A lone histidine stood among the acidic and hydrophobic side chains of a largely helical site on the target, a SiaC family regulatory phosphoprotein domain-containing protein from Campylobacterales. The binder was a 113-residue nanobody, numbered here sequentially along its chain.

Target sequence: MNLFHMEQTKFTPEVFLDPEKMEMKFIGKSYPENAFEFYMPILDWIHEFFQKKNHETIKVNFEIVYFNSSSSKVFFDIFDLFEEAQADGSHIVINWIYDSDNDTAEEAGEDFRDDFENLTINLIGK

Starting nanobody: QVQLQESGGGLVQPGGSLRLSCAASGTDFSDSALGWYRQAPGKERELVASITRLGYTKYAESVEGRFTISRDNVKNTLYLQMNSLKPEDTAMYYCRDIRTNSWGQGTQVTVSS

A model of the two together, with the target as the first chain:
């Protein structure tokens, strides 16, 4: 399967999904008019990626500055895919990266970590 | 307190069909990815099928094309339709709420003539 790349816009993040380096990156802002429509190809890619088992650690970086409630629901769906993959034996490390002065982003990361106790979600202030 | 209860197991001839159900209380299945697992005597528990909140499914290679996982969030119930059953499908089948890491007690499926 191929590398998936979407460039950042004013309202949507840059998305890098690299199947050879075992890396996934989400960077920027997430205020799409239709969050499911924007994220559906990303969800489909991630689901396909985890159909094959891999012994290497998959690193996932979320560096989202601001996001709306519909994006938050889709992030939950993305983490749901990671949780399923981990239950089937994948090794996944999620980095939630936020500016240290952004309390809203930090709190969102804490909430996801609490919701997904079985995932490794590292909160990284910068 | 989360409680999961499987049902629908039994004795069936090769080529037959069974439908397993898992009813939940103390949790809302609509918030979770769910799975069916099985354990045959002397073997480790293995994933049979899983389904996410949005309906993405995954199947063990040995059951793909024969088994169908589905969920009914209104009834808070998980299903496994098992067709074209083979003796190697004989196992205890367990329901799992993956998000809460909660397990049912299991239902026995035995495929034998």
């Amino acid at each position: 399967m191929n590398l998936f790349h979407m460039e950042q816009t004013k309202f949507t993040p840059e998305v890098f999904l690299d199947p050879e380096k075992m890396e996934m990156k989400f960077i920027g802002k997430s205020y799409p008019e239709n969050a499911f429509e924007f994220y559906m190809p990303i969800l489909d890619w991630i689901h396909e990626f985890f159909q094959k088992k891999n012994h290497e650690t998959i690193k996932v970086n979320f560096e989202i500055v601001y996001f709306n409630s519909s994006s938050s629901k889709v992030f939950f769906d993305i983490f749901d895919l990671f949780e399923e993959a981990q239950a089937d034996g994948s090794h996944i490390v999620i980095n939630w990266i936020y500016d240290s002065d952004n309390d809203t982003a930090e709190e969102a990361g804490e909430d996801f970590r609490d919701d997904f106790e079985n995932l490794t979600i590292n909160l990284i202030g910068k | 307190q989360v409680q999961l209860q499987e049902s629908g197991g039994g004795l069936v001839q090769p080529g037959g069909s069974l439908r397993l159900s898992c009813a939940a209380s103390g949790t809302d299945f609509s918030d979770s990815a769910l799975g069916w697992y099985r354990q045959a005597p002397g073997k480790e528990r293995e994933l049979v099928a899983s389904i996410t909140r949005l309906g993405y499914t995954k199947y063990a290679e040995s059951v793909e094309g024969r088994f169908t996982i589905s969920r009914d969030n209104v009834k808070n119930t998980l299903y496994l339709q098992m067709n074209s059953l083979k003796p190697e499908d004989t196992a205890m089948y367990y329901c799992r709420d993956i998000r809460t890491n909660s397990w049912g007690q299991g239902t026995q499926v035995t495929v034998s003539s």

All structures and effects on binding were computed, and none was measured. In the starting model, the nanobody's CDR2 supplied most of the contacts, while CDR3 reached the target around Glu83 and Ala87. Each trial edited the working design, the best one found up to that point.

The first trial made Tyr56→Lys in CDR2. The tyrosine had rested against target Leu43, Asp44, His47 and Leu81 and hydrogen-bonded to Asp44. The predicted effect of the edit was to weaken binding, and it was dropped. The variant could not be placed reliably, but a flexible, charged chain probably made a poor substitute for a ring lying against two leucines.

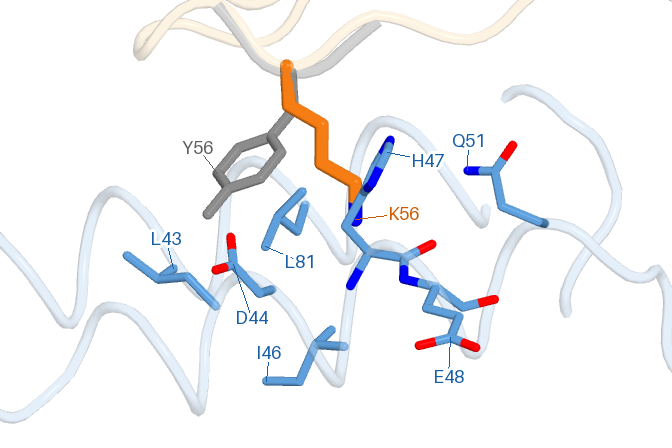
Tyr56→Lys overlaid on the earlier pose, with the old side chain gray, the new one orange and target residues, including Leu43, Asp44, His47 and Leu81, blue. The close-ups each come from a single predicted structure, whose polar contacts are dashed; the text follows the consensus of the predictions, so the two can differ.

Lys58→Trp replaced a CDR2 lysine that formed a salt bridge with target Asp88 and a hydrogen bond to the Phe50 backbone. Adding this edit was expected to make binding far tighter, and it entered the working design. The tryptophan lay against target His47 and Gln51, and the pose shifted. Binder Ala33 met target Asp80, while binder Tyr37 and Ser50 gained hydrogen bonds to Asp88 and His47, respectively. Losses included the salt bridge from binder Arg53 to Asp77 and the contact of binder Leu54 with Phe36. The gain may have reflected both the broad indole surface and the reseating of the nanobody.

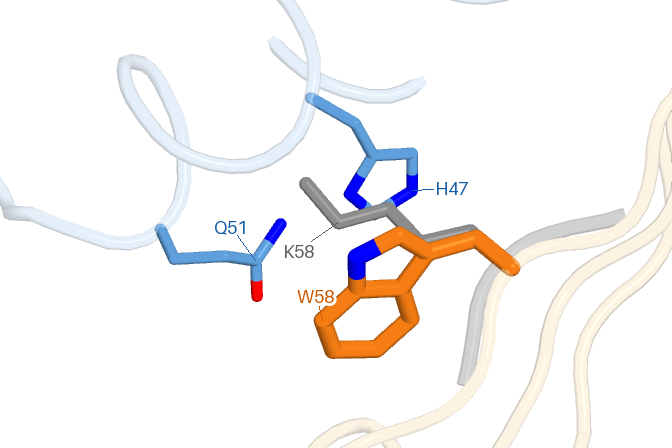
Lys58→Trp beside target His47 and Gln51, with the old binder laid onto the new pose.

In CDR3, Ile98→Phe changed a residue that sat against target Glu83 and Glu84. With the working design as the baseline, the edit raised predicted affinity and was kept. The phenylalanine touched target Glu84 and Ala87, and its flat ring plausibly covered the nonpolar parts of this helix better than a branched chain had.

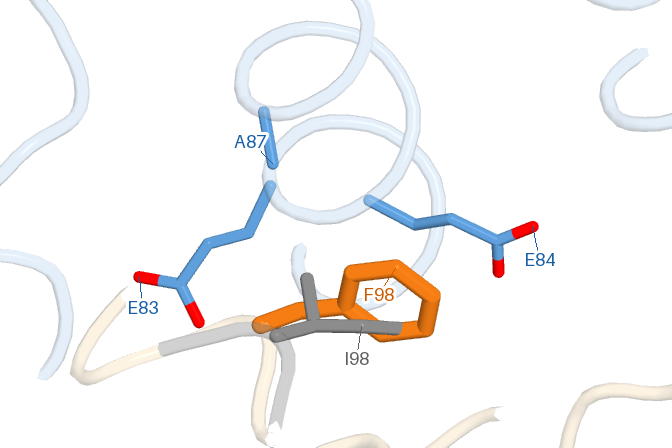
Ile98→Phe with target Glu83, Glu84 and Ala87.

Ala33→Lys lengthened a CDR1 residue in contact with target Asp80. Judged against the working design, the variant's modelled hold was far looser, so alanine stayed. No dependable pose emerged. Although the nearby acids might have suited a positive charge, there was perhaps too little room for lysine.

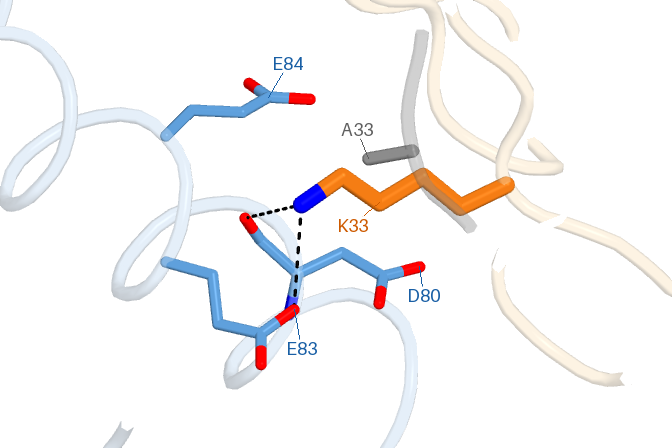
Ala33→Lys with target Asp80, Glu83 and Glu84.

Tyr56→Met returned to the CDR2 tyrosine, which now touched target Met40, Leu43 and Leu81 and still hydrogen-bonded to Asp44. Carrying methionine, the binder formed a computed interaction far weaker than that of the working design, and the edit was discarded. Its contacts were uncertain, but the result suggested that hydrophobicity alone could not replace the ring and its hydroxyl.

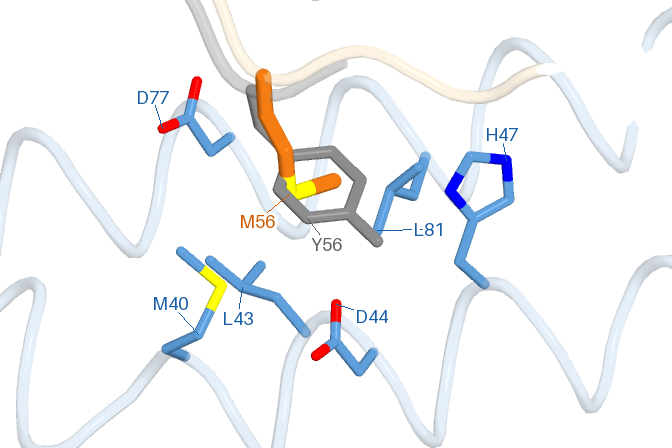
Tyr56→Met amid target Met40, Leu43, Asp44 and Leu81.

Tyr56→Ile put a β-branched side chain in place of the same ring, beside target Met40, Leu43 and Leu81. Its predicted effect was to weaken binding greatly, and tyrosine was retained. The model gave no trustworthy arrangement. Isoleucine presumably lacked the reach to span the patch, and its side chain could offer target Asp44 no hydrogen bond.

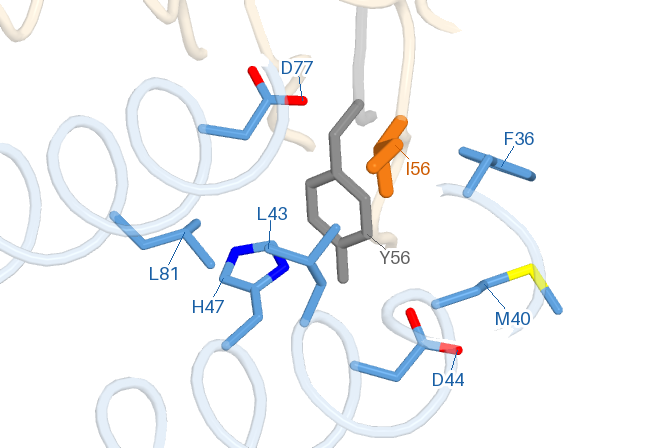
Tyr56→Ile with target Phe36, Met40, Leu43, Asp44 and Leu81.

Arg96→Leu altered a CDR3 arginine that leaned on target Ala87, hydrogen-bonded to its backbone and formed a salt bridge with Asp88. The edit was expected to make binding weaker and was not adopted. Leucine only grazed target Ala87, so the loss of both polar links was the likely cost.

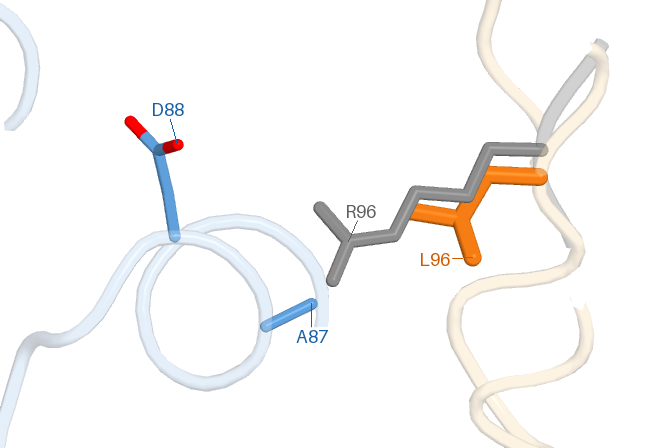
Arg96→Leu beside target Ala87 and Asp88.

Gly55→Asn added a side chain in CDR2 where glycine had only brushed target Asp77. Predicted affinity stayed about level with that of the working design, which kept its glycine. Asparagine made the same marginal contact, suggesting that the position lay at the fringe of the interface.

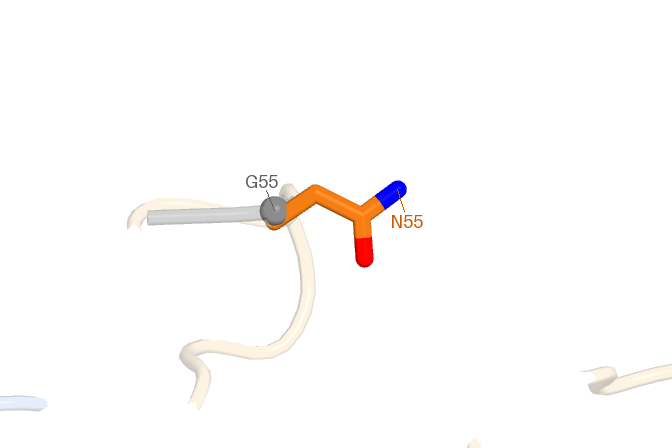
Gly55→Asn, with no target residue near enough to be drawn.

Ala33→Val added two methyl groups to the CDR1 residue facing target Asp80. Relative to the working design, the variant's computed grip was looser, and it was set aside. Valine touched target Glu84 as well as Asp80, so lost contacts did not explain the result. Taken with the lysine trial, it pointed to a tight space best suited to a small residue.

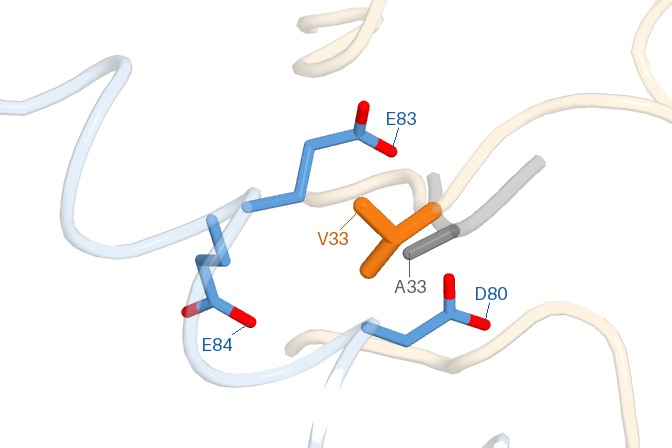
Ala33→Val facing target Asp80, Glu83 and Glu84.

Thr52→Gly removed a CDR2 side chain from a position that hydrogen-bonded to target Asp77 and nestled against Asp77 and Asp80. With glycine, the modelled interaction was far weaker than that of the working design, so threonine remained. Glycine scarcely reached target Asp80. Binder Tyr56 picked up a contact with Asp77, but binder Trp58 lost a hydrogen bond to His47. Besides removing direct contacts, the edit may have made the loop more flexible.

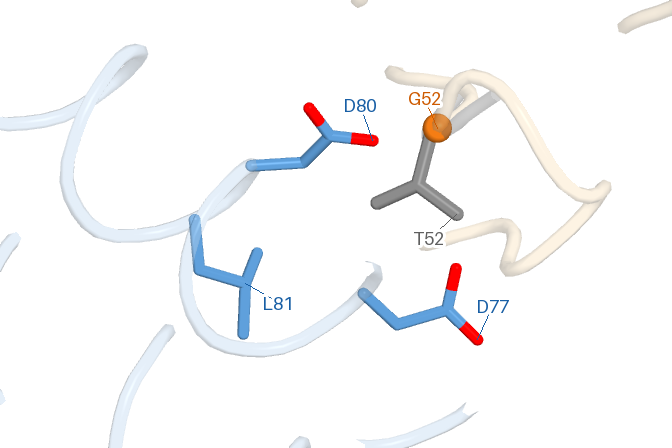
Thr52→Gly with target Asp77, Asp80 and Leu81.

Tyr56→Leu exchanged the ring that linked target Met40, Leu43, Leu81 and Asp44 for an aliphatic chain branched farther out than isoleucine. The effect, as predicted, was a large weakening of binding, and the edit was dropped. No reliable pose was found. With three aliphatic shapes faring alike, the missing feature was probably the aromatic ring, the hydroxyl or both.

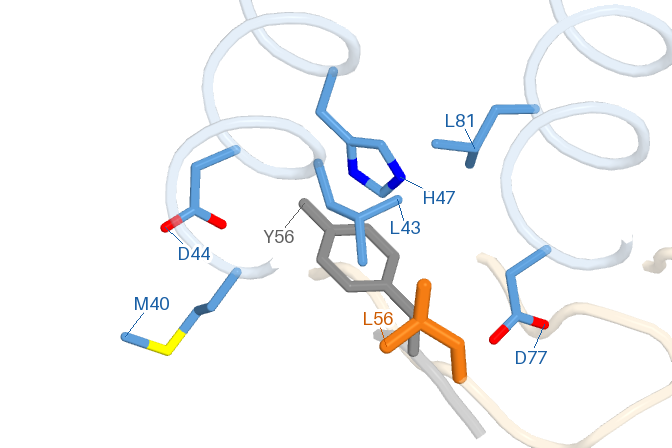
Tyr56→Leu among target Met40, Leu43, Asp44 and Leu81.

Ser50→Tyr enlarged a CDR2 residue that hydrogen-bonded to both target His47 and Glu84. Introducing it was expected to make binding much weaker, and serine was kept. The variant's placement was unresolved. Tyrosine also carried a hydroxyl, but at the end of a ring that was probably too bulky to fit between the two partners.

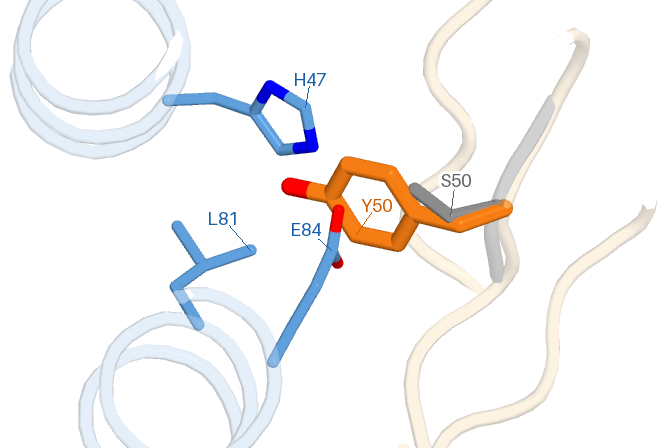
Ser50→Tyr laid onto the earlier pose, with target His47, Leu81 and Glu84.

Phe98→His swapped the CDR3 ring lying on target Glu84 and Ala87 for a smaller, more polar one. Compared with the working design, the edit sharply lowered predicted affinity and was not carried forward. New contacts could not be assigned with confidence. Together with the earlier isoleucine, the result implied that the position favored a large nonpolar surface, and that aromaticity alone was insufficient.

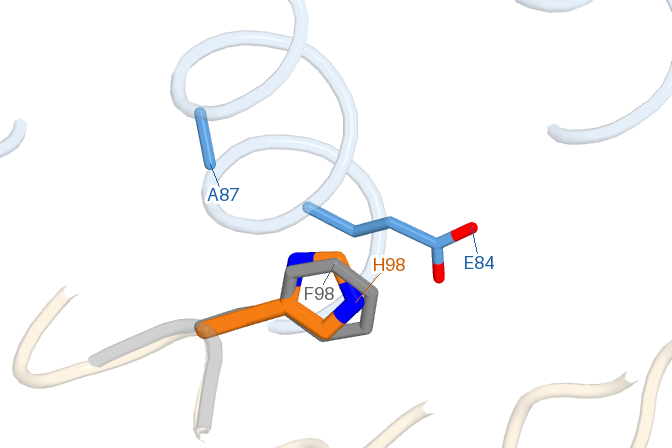
Phe98→His laid onto the earlier pose, with target Glu84 and Ala87.

Leu54→Tyr replaced a CDR2 leucine whose only packing partner was target Lys73. Judged against the working design, the variant's predicted hold was firmer, and the edit was incorporated. The tyrosine touched target Phe36, Lys73, Phe76 and Asp77, and its backbone hydrogen-bonded to Asp77. Binder Thr52 also gained contact with Leu81, and binder Tyr56 with His47. The larger ring probably helped by reaching the target's two phenylalanines and settling the surrounding loop.

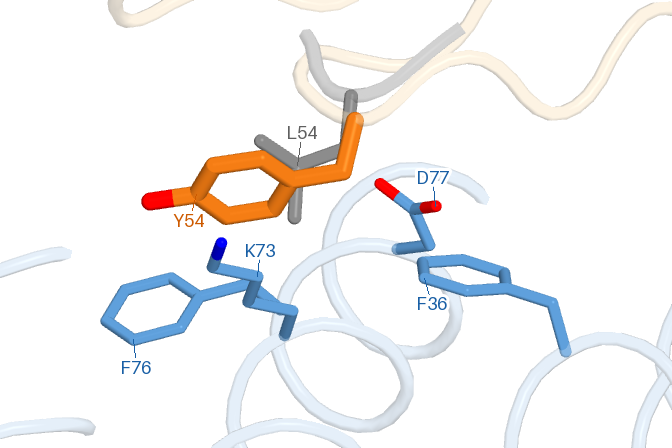
Leu54→Tyr with target Phe36, Lys73, Phe76 and Asp77.

Tyr54→Pro then replaced that tyrosine, which spanned target Phe36, Lys73, Phe76 and Asp77. Carrying proline, the binder formed a weaker computed interaction than the working design did, and tyrosine stayed. Proline still touched target Phe76 and Asp77 but lost the other two partners and the backbone hydrogen bond. Binder Arg53 gained a salt bridge to Glu83, while binder Tyr56 traded packing against Asp44 and His47 for Asp77. Proline's short reach and lack of an amide hydrogen were plausible causes of the decline.

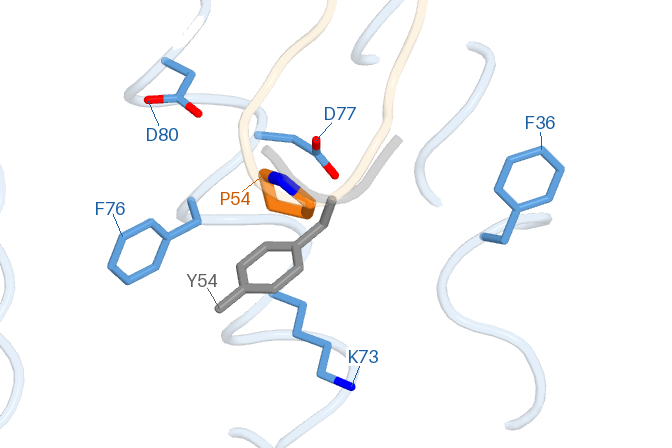
Tyr54→Pro with target Phe36, Lys73, Phe76, Asp77 and Asp80.

Tyr56→Gly deleted the side chain that by then touched target Met40, Leu43, Asp44, His47 and Leu81 and hydrogen-bonded to Asp44. Its predicted effect was to weaken binding, and it was not kept. Glycine only skimmed target Asp77, but binder Trp58 left Gln51 to lie against Leu43 and Leu81 and hydrogen-bond to Asp44. The tryptophan thus seemed to take over part of the tyrosine's role. This might explain a milder penalty than with the aliphatic residues, although those were tried in an earlier working design.

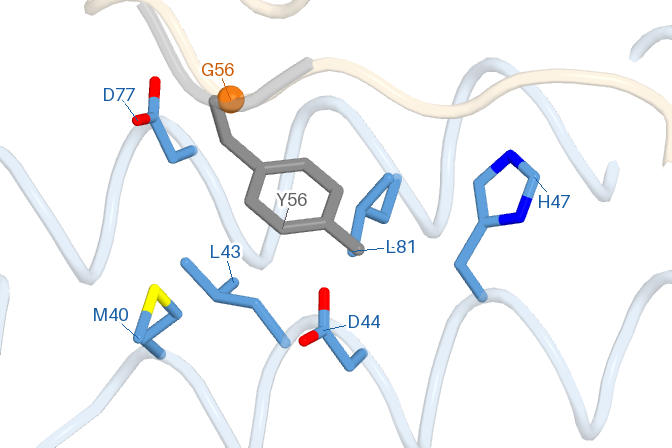
Tyr56→Gly with target Met40, Leu43, Asp44, His47, Asp77 and Leu81.

The best design overall carried Leu54→Tyr + Lys58→Trp + Ile98→Phe. It was predicted to bind far better than the starting nanobody, and its interface was modelled with confidence.

Final nanobody: QVQLQESGGGLVQPGGSLRLSCAASGTDFSDSALGWYRQAPGKERELVASITRYGYTWYAESVEGRFTISRDNVKNTLYLQMNSLKPEDTAMYYCRDFRTNSWGQGTQVTVSS

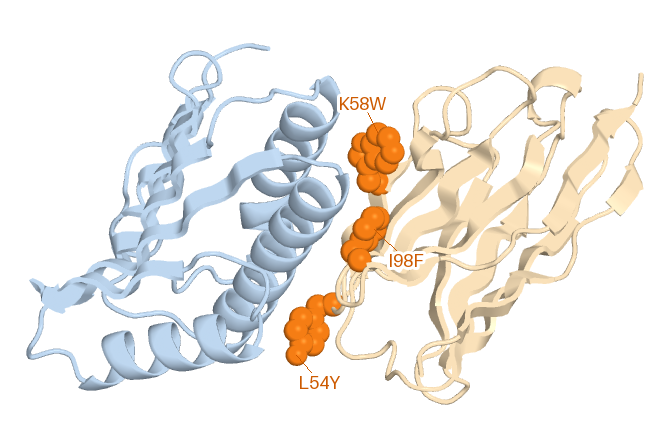
The whole final complex, with the target pale blue, the binder pale orange and the side chains that differ from the start as orange spheres.

Overall, the predictions favored an interface carried by CDR2, with aromatic side chains laid across the target's helices. These were binder Tyr54 against target Phe36 and Phe76, binder Trp58 against His47 and Gln51, and binder Tyr56 on the Met40, Leu43 and Leu81 patch, with a hydrogen bond to Asp44. In CDR3, they favored a nonpolar ring at position 98 beside target Glu84, and an arginine at 96 paired with target Asp88. Small residues suited the close approaches, with binder Ala33 facing target Asp80, binder Ser50 bridging His47 and Glu84, and binder Thr52 bonded to Asp77. The predictions disfavored enlarging binder positions 33 or 50, stripping the polar groups from 52 or 96, placing proline at 54 or histidine at 98, and every replacement tried for Tyr56. Although the site was acidic, neither added lysine improved predicted binding, which suggested that positive charge was useful only where the side chain also fitted.